Biochemist: The target is a KTSC domain-containing protein from unclassified Acidobacteriota, possibly just one domain of it: MNLPIQYEGFVISGASRVYNFVVPDIHQGIRQFSVNIPSESFRSTHLKFQDGPAISYERVKQELTGELPAHAQLQIGDQDIAEYLERHYPRKHR

The starting nanobody, numbered sequentially along the chain rather than by an antibody scheme, is: DVQLVESGGGLVQPGGSLRLSCAASESISSVKFMAWYRQGPGEQRELVAVIALNGNAGYADSVKGRFTISRDNAKNMVYLLMSNLRPEDTAVYYCNRYNGEPWGQGTQVTVSS

Computed backbone of the complex, before any changes:
């Protein structure tokens, strides 16, 4: 069973944007996930603010396909950004 | 408590289609996840499909690609479009909030030649 992921918006927390999600869980009802993206990543890479929800959603989706228990606090680093840009903007985002 | 009324079930041939409806007595516009379940003879109720406020949906593997869950928050309605029905889809179908109570009476779907 694949589970739907509901995006709840983001907040600014210190030097980061934190993207919030909720997911139904068979054992725990509704689970919350937070995805942290350092604000500098939007300045120092080709990642745009408009990409924030999508890259975060993909990170939650990746966590949910892994082993249990899934981590509720997730991070986006340089490798995550590079992989995202290659998938979504190939050839033009070198 | 929210009251839930399922409808749209019936007798259909294998390969046929049905559209189930679920009317809620209260607003569902703040309910994060709505779901359809089904219960076959002598079996436990099982989750079939779940839909979020944003329209993202998840499906049991046995129905993926054949069933489509949708919701109309303005009308307090949830739907299940069932296509390419098989005898194993025979069950009473219920809607609810994910992990919610109470249950409605359900609507019987019977797939038989």
């Amino acid at each position: 069973m694949n589970l739907p992921i509901q995006y709840e918006g983001f907040v600014i927390s210190g030097a980061s944007r934190v993207y919030n999600f909720v997911v139904p869980d068979i054992h725990q009802g509704i689970r919350q996930f937070s995805v942290n993206i350092p604000s500098e990543s939007f300045r120092s890479t080709h990642l745009k603010f408009q990409d924030g929800p999508a890259i975060s959603y993909e990170r939650v989706k990746q966590e949910l396909t892994g082993e249990l228990p899934a981590h509720a606090q997730l991070q986006i680093g340089d490798q995550d950004i590079a992989e995202y840009l290659e998938r979504h903007y190939p050839r033009k985002h070198r | 408590d929210v009251q839930l009324v399922e409808s749209g079930g019936g007798l259909v041939q294998p390969g046929g289609s049905l559209r189930l409806s679920c009317a809620a007595s209260e607003s569902i516009s703040s309910v994060k996840f709505m779901a359809w379940y089904r219960q076959g003879p002598g079996e436990q109720r099982e989750l079939v499909a779940v839909i979020a406020l944003n329209g993202n949906a998840g499906y049991a593997d046995s129905v993926k690609g054949r069933f489509t869950i949708s919701r109309d928050n303005a009308k307090n309605m949830v739907y299940l479009l069932m296509s390419n029905l098989r005898p194993e889809d025979t069950a009473v179908y219920y809607c609810n909030r994910y992990n919610g109570e109470p249950w409605g009476q359900g609507t019987q779907v019977t797939v038989s030649s």

Structural biologist: Every structure and every change in binding discussed here is a prediction, not a measurement.

Biochemist: What happens with F33->Y in the binder's CDR1 and N54->L in its CDR2?

Structural biologist: The predicted effect is strongly negative, and the pair is dropped. In the starting design, F33 nestles among the target's P4, Q6, V22, V23, P24 and I30, while N54 hydrogen-bonds to the backbone of target Q6. The variant has no reliable docking. An added hydroxyl may suit that largely nonpolar patch badly, but leucine could also be responsible.

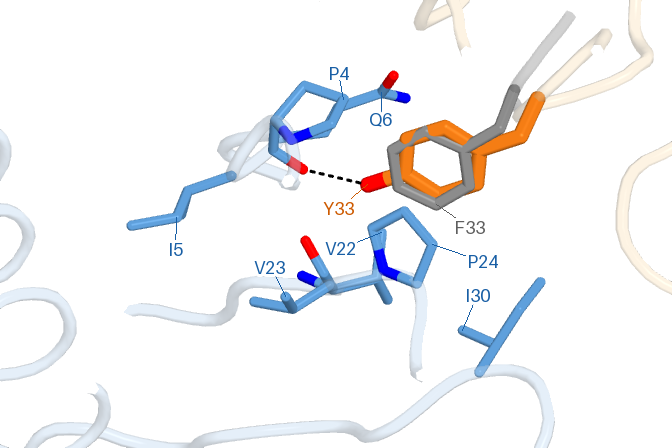
F33->Y near target P4, Q6, V22 and P24, with the old side chain gray, the new one orange and target residues blue. Here and below, any dashes link polar atoms that lie close in one sampled model; the text follows the consensus of the predictions, so the two can differ.

Biochemist: How about A52->K with G58->S, both in CDR2?

Structural biologist: This design comes out far behind the start in the prediction. A52 sits against target Q6, and G58 grazes the target's N-terminal residues. Both are tiny, so larger residues may crowd the interface, though the new arrangement is too uncertain to confirm that.

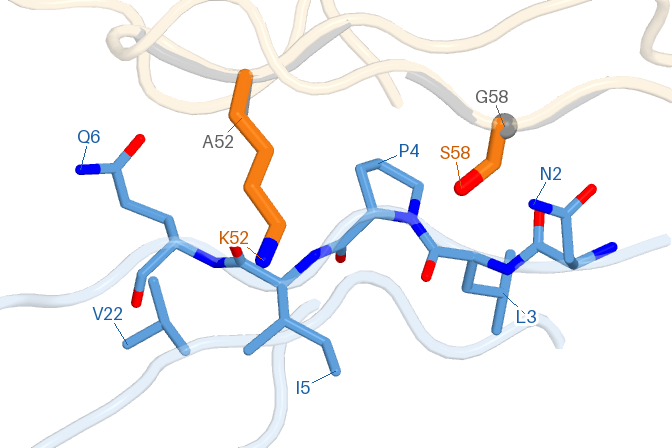
A52->K and G58->S on the earlier pose, near target N2, P4 and Q6.

Biochemist: And N56->D with G58->I, in the same loop?

Structural biologist: It is a much poorer predicted binder. N56 originally hydrogen-bonds to the backbone of target I5. Aspartate keeps its size but adds charge, while isoleucine adds bulk and restricts a flexible glycine position. Without a dependable pose, I cannot separate their effects.

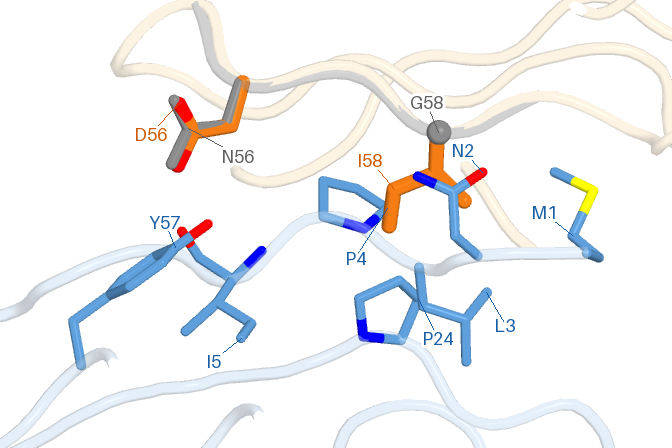
G58->I and N56->D on the earlier pose, near target P4, I5 and Y57.

Biochemist: What about F33->Y, N56->F and Y59->L, together with Y98->F in CDR3?

Structural biologist: The prediction puts it far behind, so the start remains the best design so far. Y98 lies against the target's P24, D25 and G29 and hydrogen-bonds to the backbone of D25 and I26, whereas Y59 only brushes target M1 and N2. Phenylalanine cannot reproduce the side-chain hydrogen bonds of N56 or Y98, but the complex is too poorly defined to single out a cause.

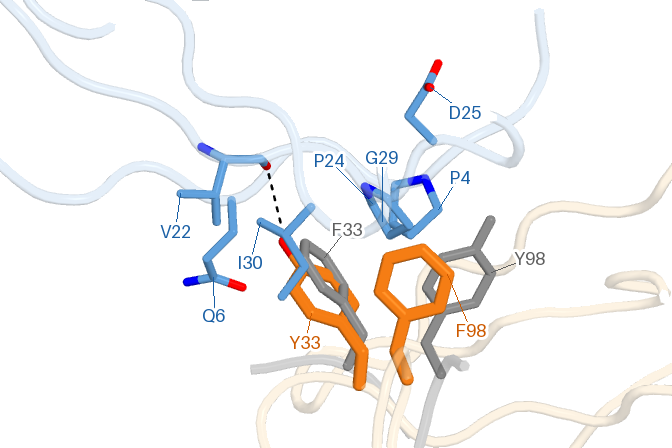
F33->Y and Y98->F near target P4, V22, P24, D25 and G29.

Biochemist: Suppose the binder gets G58->A and Y98->D.

Structural biologist: The predicted effect is negative, and neither is kept. No trustworthy pose emerges. Aspartate removes the ring lying on target P24 and could bring a negative charge near target D25, although the methyl added at binder position 58 may matter too.

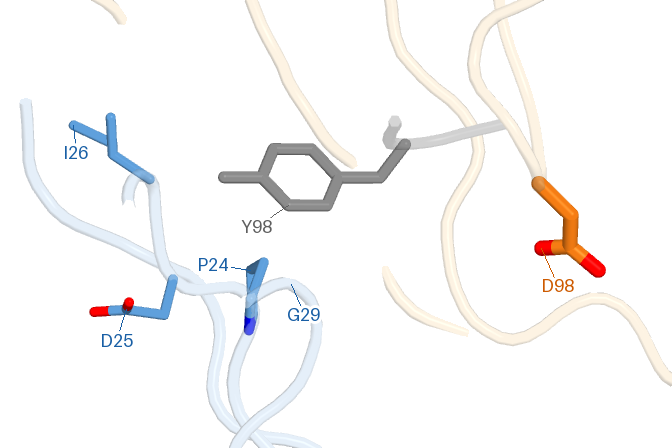
Y98->D on the earlier pose, near target P24, D25, I26 and G29.

Biochemist: What do K32->R in CDR1 and V50->Q in CDR2 do?

Structural biologist: They make a far poorer predicted binder. K32 forms a salt bridge with target E8, and V50 rests on target P4. Arginine keeps the charge in a different shape, while glutamine puts a polar group by a nonpolar ring. Either might interfere, and the variant cannot be placed with confidence.

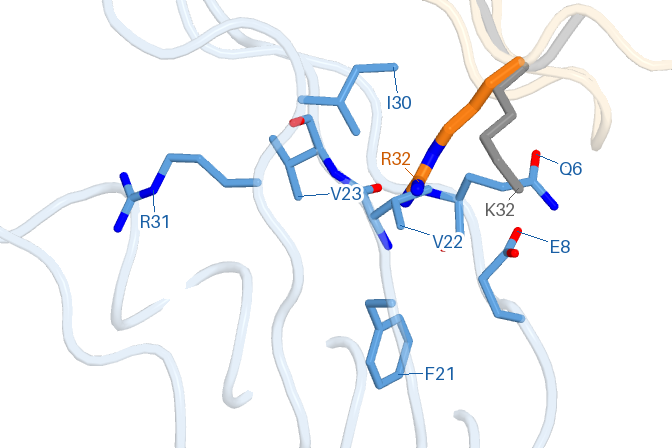
K32->R on the earlier pose, near target Q6, E8 and V22.

Biochemist: How do L53->N and N56->D in CDR2 fare with Y98->F and N99->R in CDR3?

Structural biologist: This design comes out ahead in the prediction and becomes the best design so far. N53 retains the backbone hydrogen bond to target Q6. D56 keeps the bond to the target's I5 backbone, adds one to Y57 in a target helix, and touches P4. F98 gives up tyrosine's hydrogen bonds but stays against target P24, D25 and G29. Where N99 hardly reached the target, R99 lies on G29 and bonds to the H27 backbone. Binder Y59 also gains a main-chain hydrogen bond with target N2. The broader contact plausibly helps, but no single substitution can take the credit.

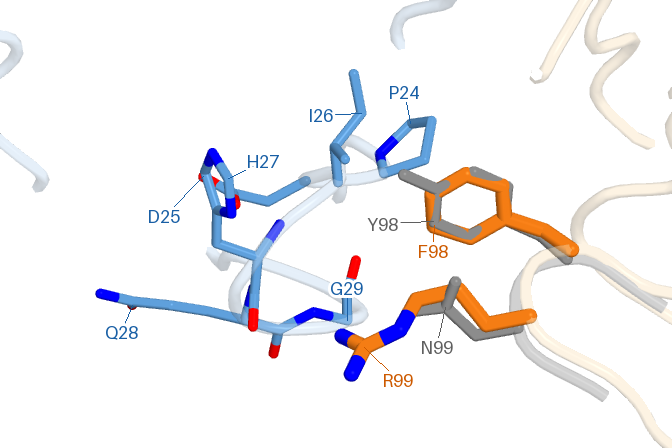
Y98->F and N99->R near target P24, D25, H27 and G29.

Biochemist: On that background, what about V50->P and N54->D in CDR2?

Structural biologist: The predicted effect is positive, so both are carried forward. P50 rests on target P4 as valine did, and D54 preserves asparagine's packing and backbone hydrogen bond with target Q6. Binder D56 now also packs against target Y57. Proline may steady the local backbone, but these similar contacts explain little of the gain.

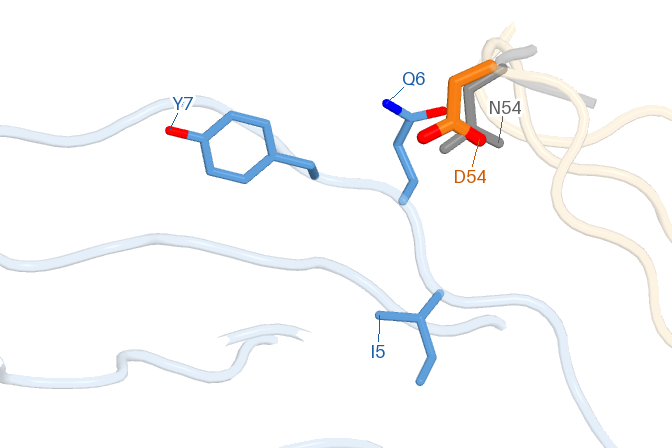
N54->D beside target I5, Q6 and Y7.

Biochemist: Next, F33->L with D54->F, G58->N and Y59->N?

Structural biologist: It falls far behind the best design so far, with no credible predicted pose. Leucine removes the aromatic ring from the target's P4 and V22 patch, and phenylalanine adds bulk by target Q6. The asparagines alter the stretch where binder Y59 pairs with target N2. Any of these could contribute.

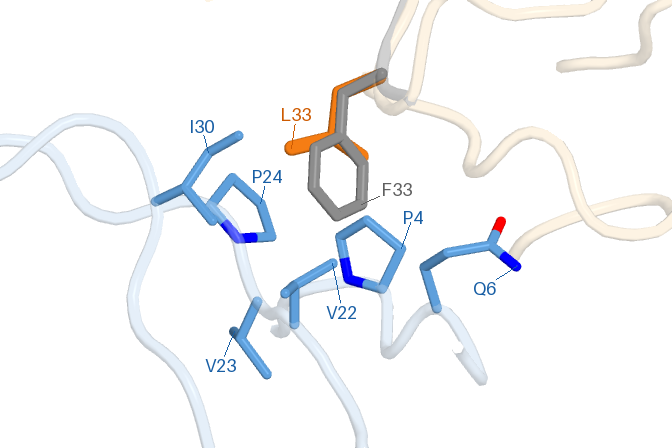
F33->L on the earlier pose, near target P4, V22, V23, P24 and I30.

Biochemist: What does F98->V do alone?

Structural biologist: It gives a much poorer predicted binder. Valine still touches target P24 and G29 but no longer reaches D25. Elsewhere, binder F33 loses its packing with target Q6, and binder D56 its packing with target Y57. I infer that the broad ring helps seat the whole binder, which a short, branched side chain cannot do.

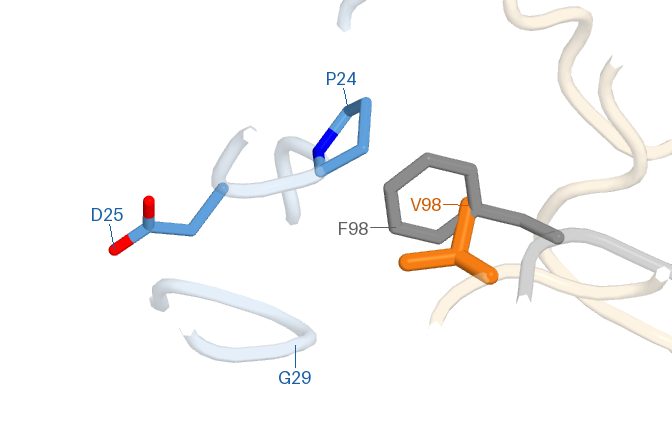
F98->V near target P24, D25 and G29.

Biochemist: And A52->W by itself?

Structural biologist: The predicted effect is strongly negative. Alanine's methyl fits against target Q6, whereas with tryptophan no convincing complex forms in the model. Here the substitution is isolated, and the likeliest reading is too little room for a large side chain.

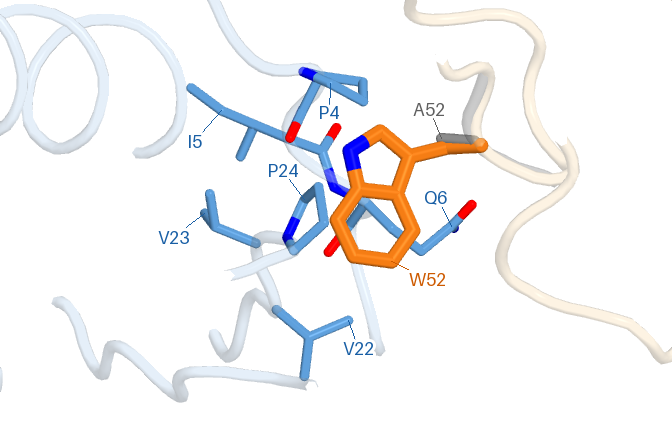
A52->W on the earlier pose, near target P4, Q6 and V22.

Biochemist: What if the charge is reversed with D54->K?

Structural biologist: Predicted binding is essentially unchanged, and D54 stays. Lysine keeps the packing and backbone hydrogen bond with target Q6, and binder A57 picks up a backbone hydrogen bond with target N2. Charge seems unimportant at position 54, which fits a contact made through backbone.

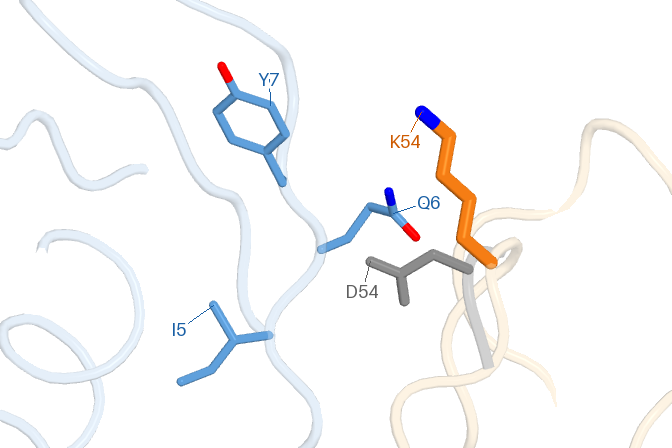
D54->K beside target I5, Q6 and Y7.

Biochemist: How does Y59->L fare alone?

Structural biologist: It comes out about level in the prediction, so Y59 is retained. Leucine loses the bond joining the binder's main chain to that of target N2, yet keeps another backbone hydrogen bond with that residue. The aromatic ring appears dispensable here.

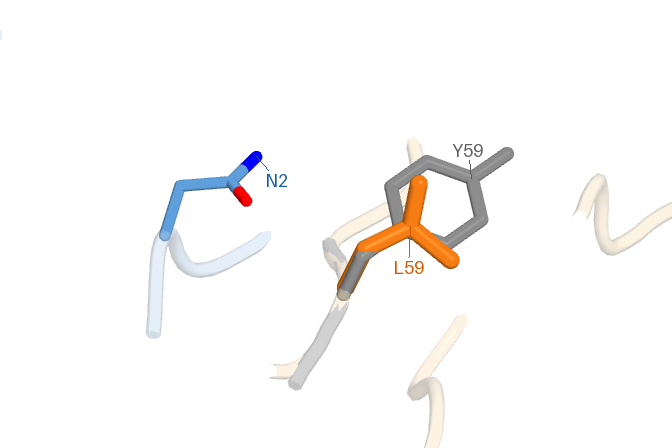
Y59->L beside target N2.

Biochemist: What about F98->M?

Structural biologist: That design is a far poorer predicted binder. Methionine keeps contact with target P24 and makes a main-chain bond with G29, but loses the packing against D25 and G29. The interface shifts: binder P50 reaches target P24 and binder D56 bonds to target Q6, while binder N53 and D54 lose their hold on Q6. Together with valine, this suggests that position 98 needs a ring's shape as well as hydrophobicity.

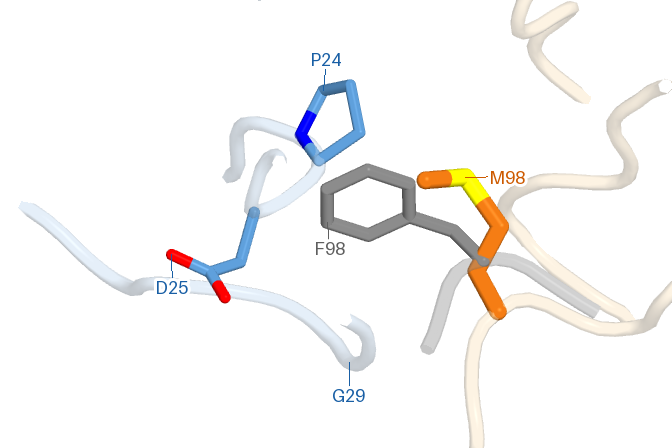
F98->M near target P24, D25 and G29, with the old binder laid onto the new pose.

Biochemist: And P50->F, I51->S, D54->T and D56->W, all in CDR2?

Structural biologist: The predicted effect is heavily negative, and the docking becomes uncertain. Large rings replace the compact P50 and D56 beside target P4, and tryptophan cannot mimic aspartate's bonding to target I5 and Y57. I51 scarcely meets the target but may support the loop, and threonine adds branching by target Q6. Crowding is plausible but cannot be pinned on one position.

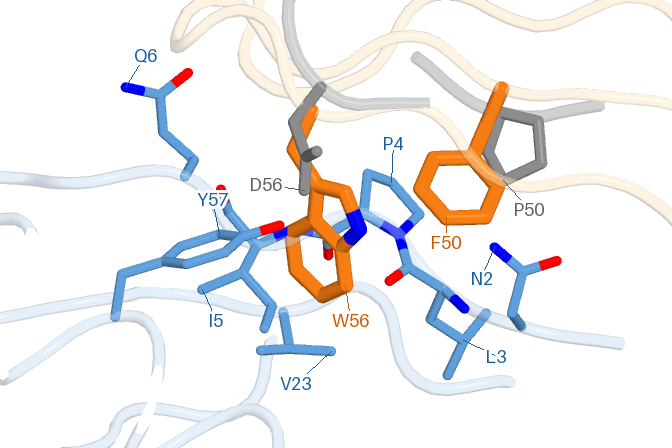
D56->W and P50->F on the earlier pose, near target P4, I5 and Y57.

Biochemist: What happens with N53->L, which restores the starting residue?

Structural biologist: It is a better predicted binder and becomes the best design so far. Both residues make the backbone hydrogen bond with target Q6, while binder F98 trades contact with target G29 for I26. That does not clearly explain the gain. It does suggest that L53->N was carried along by its companion substitutions earlier.

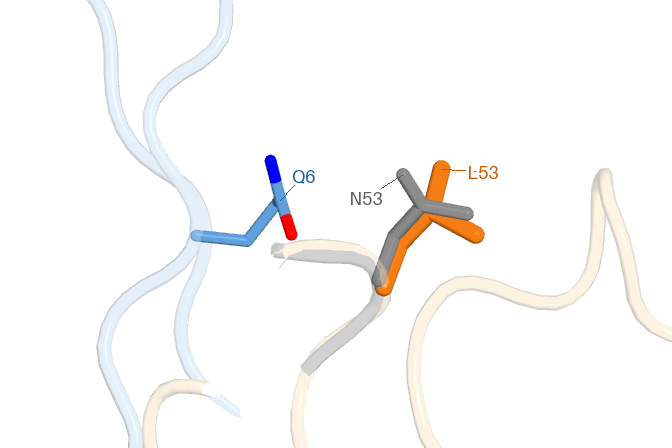
N53->L beside target Q6.

Biochemist: From there, what about K32->S in CDR1 with A57->V in CDR2?

Structural biologist: This design comes out behind in the prediction and is set aside. Serine loses the salt bridge to target E8 and only skims that surface, while valine, like alanine, makes little contact. Binder Y59 loses its main-chain pairing with target N2, binder D61 loses a hydrogen bond to the target's M1 backbone, and binder F98 moves from I26 back to G29. The missing salt bridge is a likely cost, but valine may share responsibility.

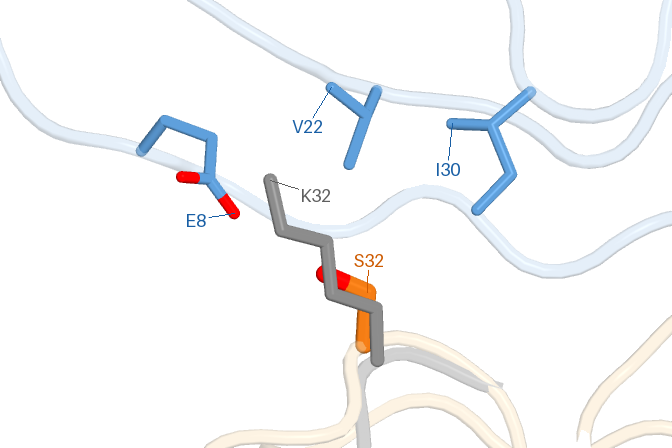
K32->S near target E8, V22 and I30.

Biochemist: How about A52->V, L53->I, Y59->E and F98->N?

Structural biologist: The predicted effect is strongly negative, with no well-defined pose. Valine and isoleucine put branching close to the binder backbone by target Q6, glutamate adds charge near target N2, and asparagine removes the ring lying on target P24, D25 and I26. That last loss echoes the single substitutions at position 98, though it is not isolated here.

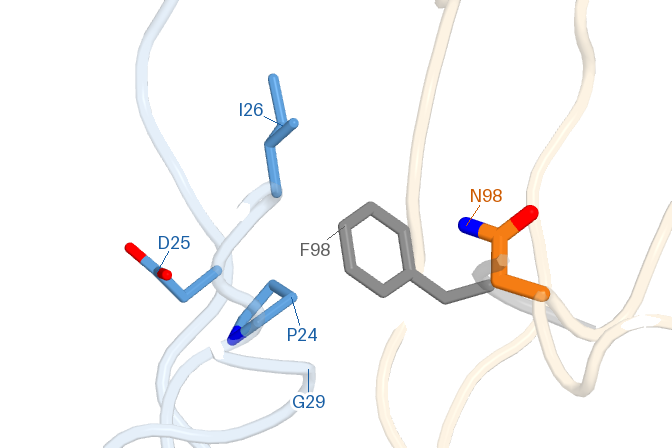
F98->N on the earlier pose, near target P24, D25, I26 and G29.

Biochemist: Which design is best overall?

Structural biologist: The one obtained with N53->L. It differs from the start by V50->P, N54->D, N56->D, Y98->F and N99->R, and is a far better predicted binder, although its modelled interface is only moderately certain. Its sequence is: DVQLVESGGGLVQPGGSLRLSCAASESISSVKFMAWYRQGPGEQRELVAPIALDGDAGYADSVKGRFTISRDNAKNMVYLLMSNLRPEDTAVYYCNRFRGEPWGQGTQVTVSS

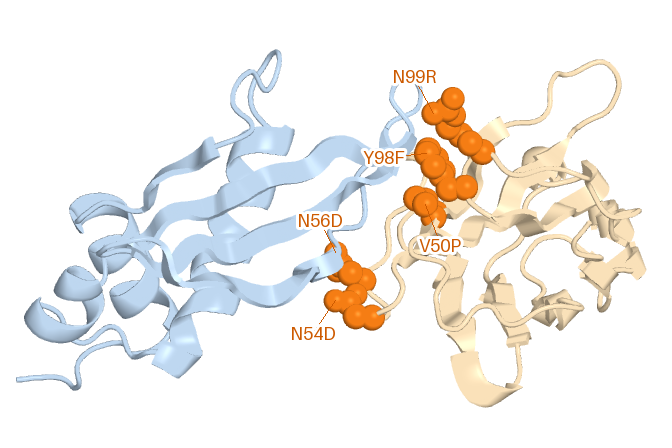
The final complex, with the target pale blue, the binder pale orange and side chains that differ from the start as orange spheres.

Biochemist: So what does this target want from a binder?

Structural biologist: The predictions favor aromatic rings at binder positions 33 and 98, with F33 in the patch around target P4, V22 and I30, and F98 across target P24, D25 and I26. The evidence is firmest for 98, since 33 never changes alone. Beside them, the favored design has K32 pairing with target E8 and a long R99 reaching target I26 and G29.

Along the target's N-terminal stretch, the predictions favor compact residues and hydrogen bonds involving backbone: P50 on target P4, A52 against Q6, L53 and D54 bonding to Q6, and D56 linking I5 and Y57. Binder Y59 holds target N2, and framework L47 and D61 meet target M1. Leucine is preferred to asparagine at 53, while 54 tolerates either charge and 59 accepts leucine.

The clearest things to avoid are bulk at 52 and loss of the ring at 98. Replacing K32, F33 or G58 also accompanies poorer predicted binding every time, but always alongside other substitutions, so those cautions are less certain.